# Fitting an antibody to an OmpR/PhoB-type domain

The antibody Fv studied here covers a largely helical surface of a bacterial OmpR/PhoB-type domain-containing protein, along with neighboring loops.

Target: MAQRGEYVGKLIVLSLDESEKIIYDKIMKIVGESDICVDKTLLKEQEPMRIGELYIQSEQHKVLKRDQEVRLTNIEFRILYVLALHQGSILSKEQIYNFVWNGEYLRDDSNITSHIRRLRKKIEDDPSRPEYIQTVRGVGYRMNMVKKE

Starting binder: VH: DVQLQESGPSLVKPSQTLSLTCSVTGDSVSLYDWSWIRKFPGNRLEYMGYVWPVGLTYYNPSLKSRISITRDTSKNQYYLDLNSVTTEDTATYYCANGGLDYWGQGTLVTVSA VL: DIVLTQSPATLSVTPGNSVSLSCRASQSVDNDLHWYQQKSHESPRLLIKAASTRASGIPSRFSGSGSGTDFTLSINSVETEDFGMYFCQQSYINPLTFGGGTKLEIK

Backbone model:
């Protein structure tokens, strides 16, 4: 990170305490709506996530459904993870692409829709009526808010 | 115009930790995947792991808890730590981006008593 | 792990002739198969990505084909600078894996 100060078109570093939470939330919302990738290592985002019957072992890049491992491709896991990390929020195809491929590396130009179709076949009980990965027509995709006791 | 360069020791004793640095220029370490790969004598390549921009790391299970990949965005560098090395860890170590289309020059590390 | 088996291990060719190098995956990797060249004392260089797409700056004499489990790198009219090692690599499932390589040599 750069030193604190005013830099045109570069990096800004802010030190915010708990009394400044409103400012923090506004900044994170703006960043979350952009194509800029955020390094969440400083935010300790490697904790496991549980969504309904899915258990996402973030650190191991593994997914369990009802305690059974679901083998995902590299791209499928990345899509699932990003959607789970932003559970309840709609991510456009462009946002998913940028999170998964980082935009500037032409690593894989595969259609996001194709990858999501294959991911649904692996994690949804009925891929034609998905409970987890919802399509929001004309906007993008969302991980549903699946209540758990 | 991304450039990567490995640096670190060329000789490490068994049971020690192998620590390497990759210096990245021409792009930001915080925005992309960054990987470590090694090539053993006999031309066998092994993918060691990566750090993803969202902060998640992946490590080849063959290396289990011996490997750590970290980064320092203020220095635009990322690092490899490989613990408890043996002579079987003798290899040329490369840093590379996630797409494996930009590679460093490689650094030979010999593990010997 | 997905095993990539390259054949032949060594391929001798006279410059000007064409060759084909094979990579077979132990299970389907769709099109997530990539080809690299590594000359002596150099780092690997990406030639072909996603089975058939040439990387930036790669001459048109290099081409890739195949999908699923069987892949081919073709070099039309081999030039002297093409001699060296060739590796395939899959990015379909972690861990990423490489093939054992094919050495392309003169004669």

Numbering is sequential along each chain. All structures and binding effects are a model's presumably reasonable guesses, not measurements.

Initially, heavy-chain CDR-H2 lies against target F77, Y81, V82 and F99, heavy-chain D33 pairs with target R78, and light-chain CDR-L3 meets target T73 and N74. Each mutant is built from and compared with the incumbent, the best design so far.

## 1. Heavy-chain T57I/light-chain K49E

What follows from editing CDR-H2 and the framework together?

Prediction: The pair is predicted to be very harmful and is dropped. Heavy-chain T57 only grazes target Q46, E59 and H61, and light-chain K49 has no stable contact. The mutant cannot be placed reliably, leaving the cause unexplained.

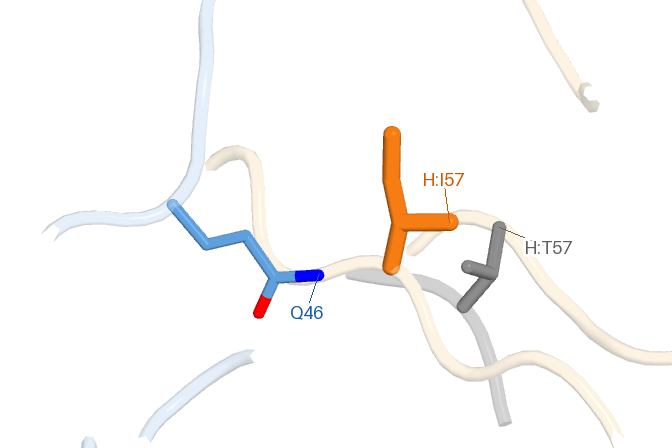
Heavy-chain T57I near target Q46, with the old side chain gray, the new orange and target residues blue. Each close-up shows one of several predicted models, with close polar atoms joined by dashes; a bond that most other predictions lack is treated as absent in the text.

## 2. Light-chain L96Y

How does tyrosine fare at this CDR-L3 position?

Prediction: L96Y is predicted to be harmless, and the incumbent stays. Leucine just brushes target N74. In a shifted pose, both the tyrosine and light-chain N94 hydrogen-bond to it, without a net gain.

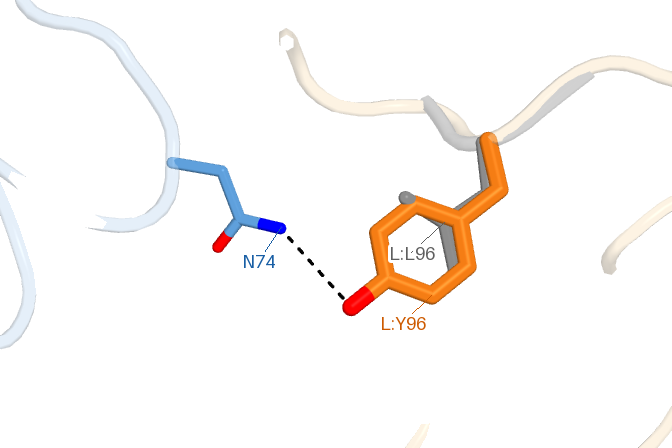
Light-chain L96Y beside target N74, with the old binder overlaid on the new pose.

## 3. Light-chain Y92R

What if a CDR-L3 ring becomes a positive side chain?

Prediction: Y92R ties in silico and is set aside. The pose moves, but arginine, like tyrosine, rests on target T73 and forms a backbone-to-backbone hydrogen bond with target N74, which needs no particular side chain.

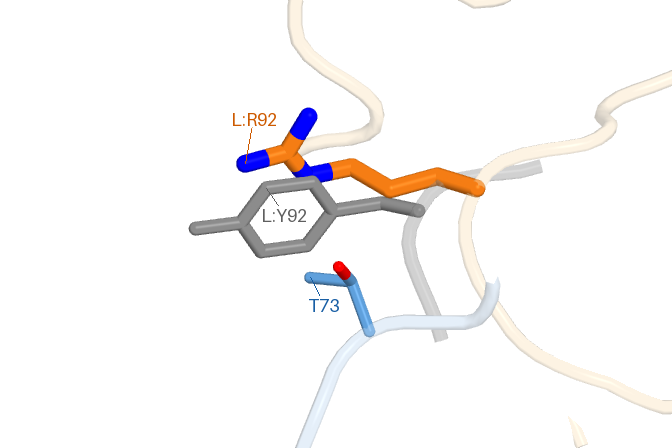
Light-chain Y92R beside target T73.

## 4. Light-chain I93Y

What does a ring do at the next CDR-L3 position?

Prediction: I93Y outperforms in silico and becomes the incumbent. Isoleucine touches only target T73, whereas tyrosine, in an adjusted pose, spans R71, L72 and T73. Its broad face probably covers this loop better.

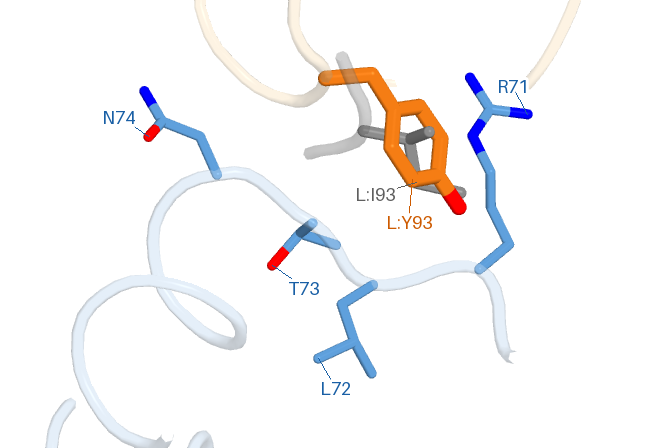
Light-chain I93Y with target R71, L72, T73 and N74.

## 5. Heavy-chain Y58I/G99H

How do these CDR-H2 and CDR-H3 edits combine?

Prediction: They are harmless by the model, but are not kept. Isoleucine preserves the contact with target H61. Where glycine skims target E104 and Y105, histidine hydrogen-bonds to the backbone of G103 through Y105. The pose shifts, however, and heavy-chain Y50 and D33 lose bonds to target R78 and N102 respectively, perhaps cancelling the gain.

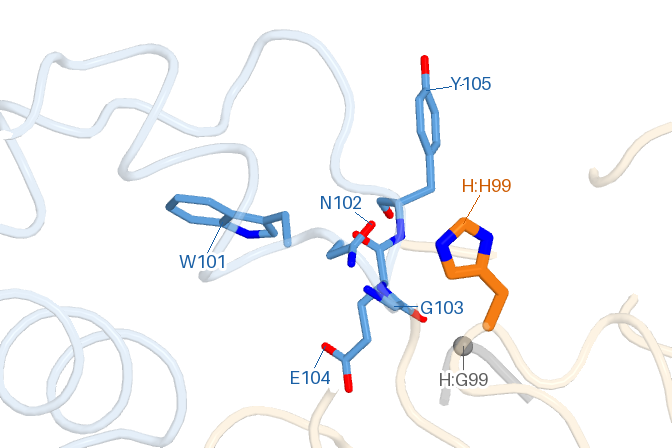
Heavy-chain G99H near target G103, E104 and Y105, with the old binder overlaid on the new pose.

## 6. Heavy-chain Y32S/Y58R/G99T/light-chain Y93L

What happens when four CDRs change at once?

Prediction: This mutant is far less likely to bind, by the model, and is discarded. It removes rings lying on target N102, H61 and R71 through T73, and enlarges a CDR-H3 glycine. Lost packing is a plausible cause, but no dependable pose emerges and no edit can be singled out.

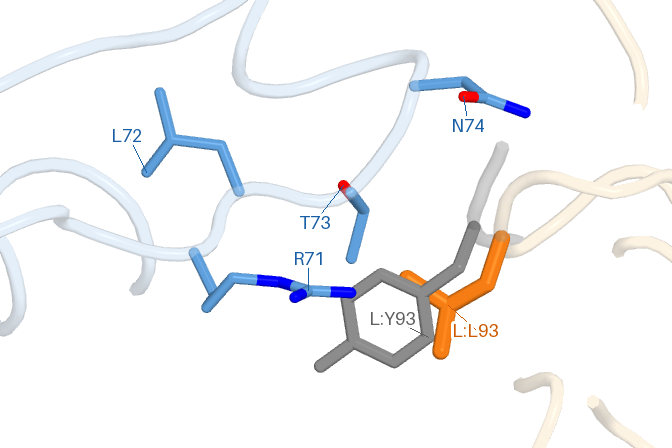
Light-chain Y93L with target R71, L72, T73 and N74.

## 7. Heavy-chain V54I

Does one more carbon matter in CDR-H2?

Prediction: V54I performs about equally in silico, so valine stays. Both hydrophobic side chains sit against target Y81 and F99, while heavy-chain D33 loses its hydrogen bond to target N102.

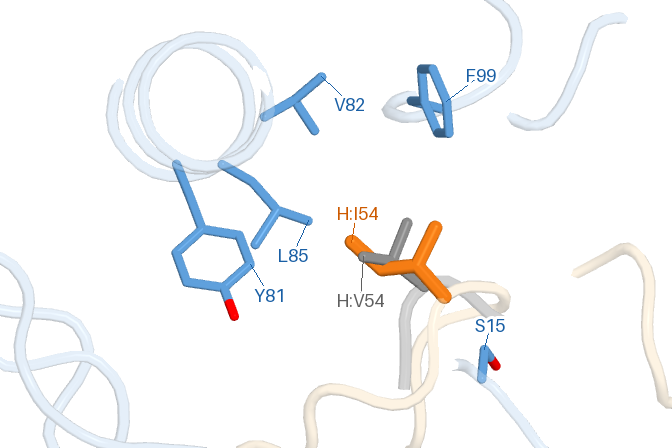
Heavy-chain V54I near target Y81 and F99.

## 8. Heavy-chain P53L

What comes of replacing the CDR-H2 proline?

Prediction: P53L is predicted to be helpful and is carried forward. Proline contacts target N102; leucine, with the pose shifted, meets target F99. A better hydrophobic match or a freer backbone may explain the gain.

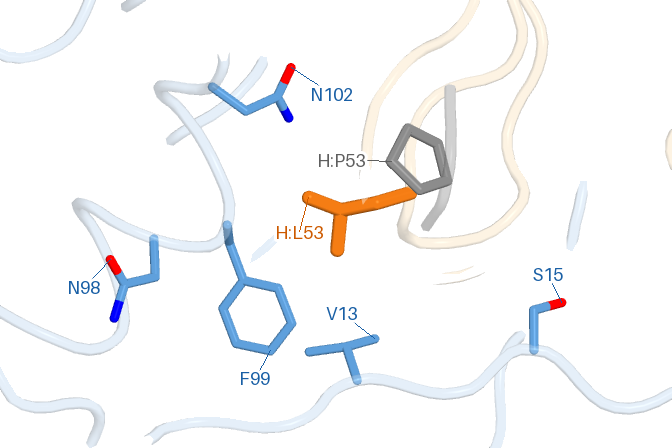
Heavy-chain P53L near target F99 and N102.

## 9. Heavy-chain Y32R/V54I/light-chain D32Y/L96Y

What if two earlier edits join changes in CDR-H1 and CDR-L1?

Prediction: The mutant is more likely to bind, by the model, and all four edits are kept. Heavy-chain R32 trades tyrosine's packing on target N102 for hydrogen bonds to the N102 and E104 backbone and contact with Y105. Light-chain Y32 reaches target I75 and hydrogen-bonds to H115, where aspartate had no lasting partner.

Heavy-chain I54 still meets target Y81 and F99, and light-chain Y96 bonds to target N74. Those two edits were neutral alone, which points toward the position 32 edits without isolating either.

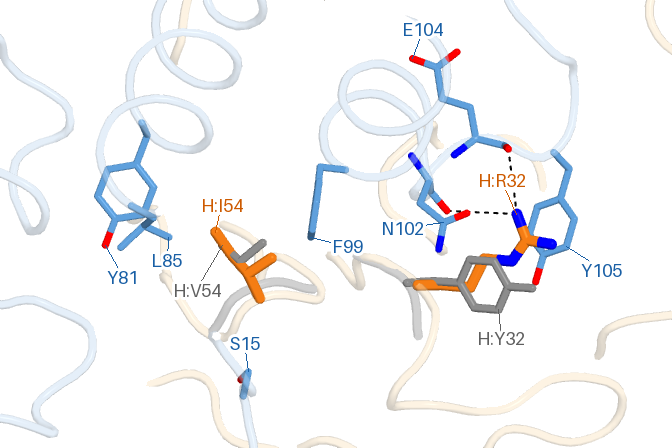
Heavy-chain V54I/Y32R with target Y81, F99, N102, E104 and Y105.

## 10. Light-chain K49T

What does threonine do at this framework position?

Prediction: K49T is predicted to be harmless and is not adopted. In the incumbent, lysine now forms a salt bridge with target E104 and touches L106. Threonine does neither, so this charge pair appears dispensable.

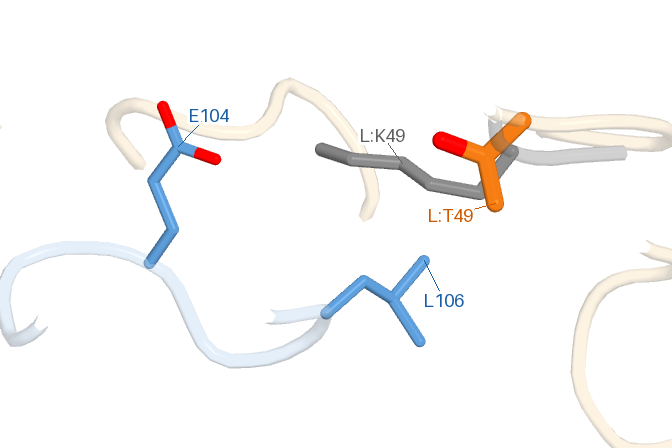
Light-chain K49T near target E104 and L106.

## 11. Light-chain Y92S

How does a small polar residue fare here in CDR-L3?

Prediction: Y92S leaves the modelled chance of binding about level, and tyrosine remains. Serine gives up packing on target T73 but retains the backbone bond to N74, again suggesting that the ring is optional.

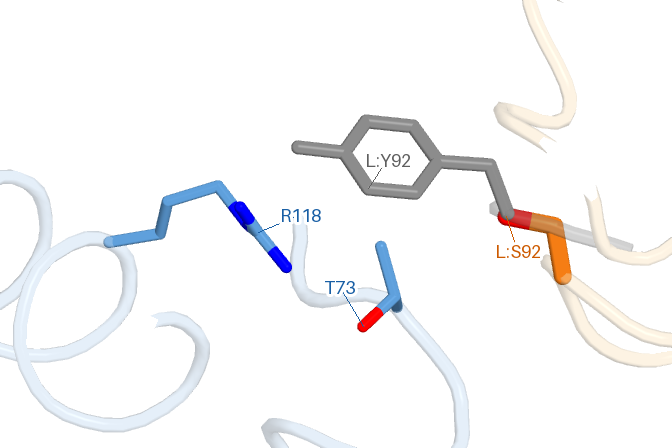
Light-chain Y92S near target T73 and R118.

## 12. Heavy-chain D33I

What if this CDR-H1 acid becomes hydrophobic?

Prediction: D33I underperforms badly in silico and is rejected. Isoleucine touches target E104 but cannot replace aspartate's salt bridge with target R78. Neighboring heavy-chain R32 also loses its bonds to the target backbone, so the charge pair probably anchors this loop.

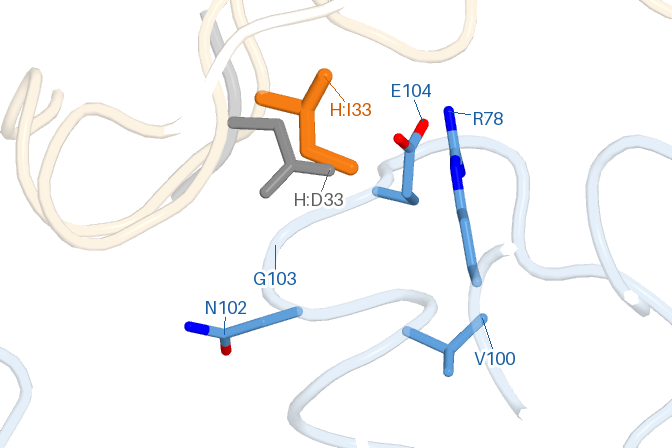
Heavy-chain D33I with target R78, G103 and E104.

## 13. Heavy-chain G55Y/light-chain Y92N

What results from adding a ring in CDR-H2 and removing one in CDR-L3?

Prediction: The model finds binding much less likely, and the incumbent stands. Asparagine preserves the contacts with target T73 and N74. The new tyrosine presses on target E45, which glycine hardly reaches; the pose shifts, and CDR-H1 loses contacts with target E104 and Y105. Since light-chain position 92 tolerates arginine and serine, G55Y is the likelier cause, though untested alone.

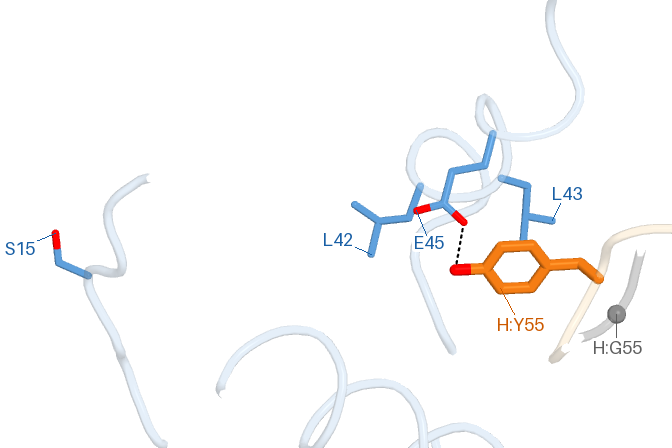
Heavy-chain G55Y near target L42, L43 and E45.

## 14. Heavy-chain Y50W/light-chain Y93F

How do two aromatic swaps compare with the tyrosines?

Prediction: They draw level in silico and are left out. Tryptophan still lies against target H61 and R78, though without the hydrogen bond to R78. Phenylalanine still covers target R71 through T73, suggesting that the ring matters more than its hydroxyl.

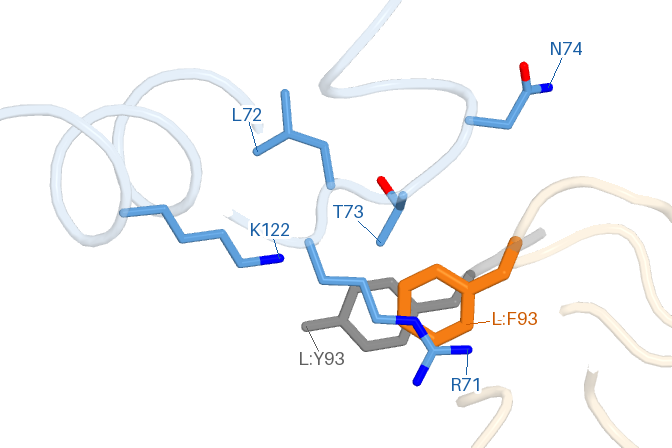
Light-chain Y93F with target R71, L72 and T73.

## 15. Light-chain S91D/Y96F

What if CDR-L3 gains an acid and its tyrosine becomes phenylalanine?

Prediction: The pair is predicted to be helpful and takes over as incumbent. Serine lightly touches target N74, and aspartate grazes both N74 and Y105. Phenylalanine rests against N74 instead of hydrogen-bonding to it. As the pose shifts, heavy-chain Y50 bonds to target N74 and heavy-chain L56 gains contact with target F77. The benefit may come from this resettling, and neither edit can be credited alone.

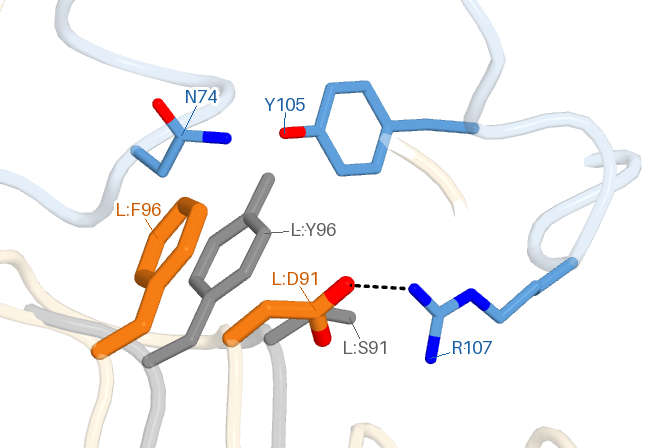
Light-chain S91D/Y96F with target N74, Y105 and R107.

## What this target wants

The best design carries heavy-chain Y32R/P53L/V54I and light-chain D32Y/S91D/I93Y/L96F. It far outperforms the start in silico, with a confidently modelled interface.

Final binder: VH: DVQLQESGPSLVKPSQTLSLTCSVTGDSVSLRDWSWIRKFPGNRLEYMGYVWLIGLTYYNPSLKSRISITRDTSKNQYYLDLNSVTTEDTATYYCANGGLDYWGQGTLVTVSA VL: DIVLTQSPATLSVTPGNSVSLSCRASQSVDNYLHWYQQKSHESPRLLIKAASTRASGIPSRFSGSGSGTDFTLSINSVETEDFGMYFCQQDYYNPFTFGGGTKLEIK

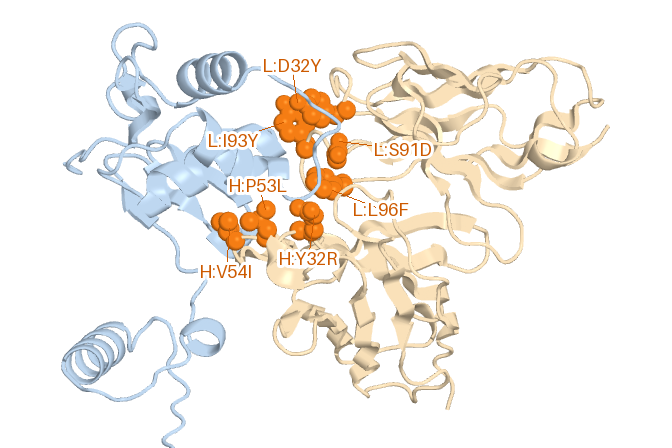
The final complex, with the target pale blue, the binder pale orange and side chains differing from the start as orange spheres.

The predictions favor an acid at heavy-chain 33 facing target R78, and an aromatic ring at light-chain 93 over target R71 through T73. They also favor a hydrophobic CDR-H2. Heavy-chain W52, I54 and L56 cover the patch around target Y81, although W52 and L56 were never varied. Leucine is preferred to proline at heavy-chain 53, where it finally rests on target N102.

With support only from combined edits, the model favors heavy-chain R32, which ends in a salt bridge with target E104, light-chain Y32 against target I75 and D108, and light-chain D91/F96 beside target N74. Light-chain 49 tolerates threonine, and light-chain 92 seems to need mainly its backbone.

The predictions argue against losing the R78 salt bridge and, less certainly, against bulk at heavy-chain 55, removing several interface rings together, or pairing heavy-chain T57I with light-chain K49E.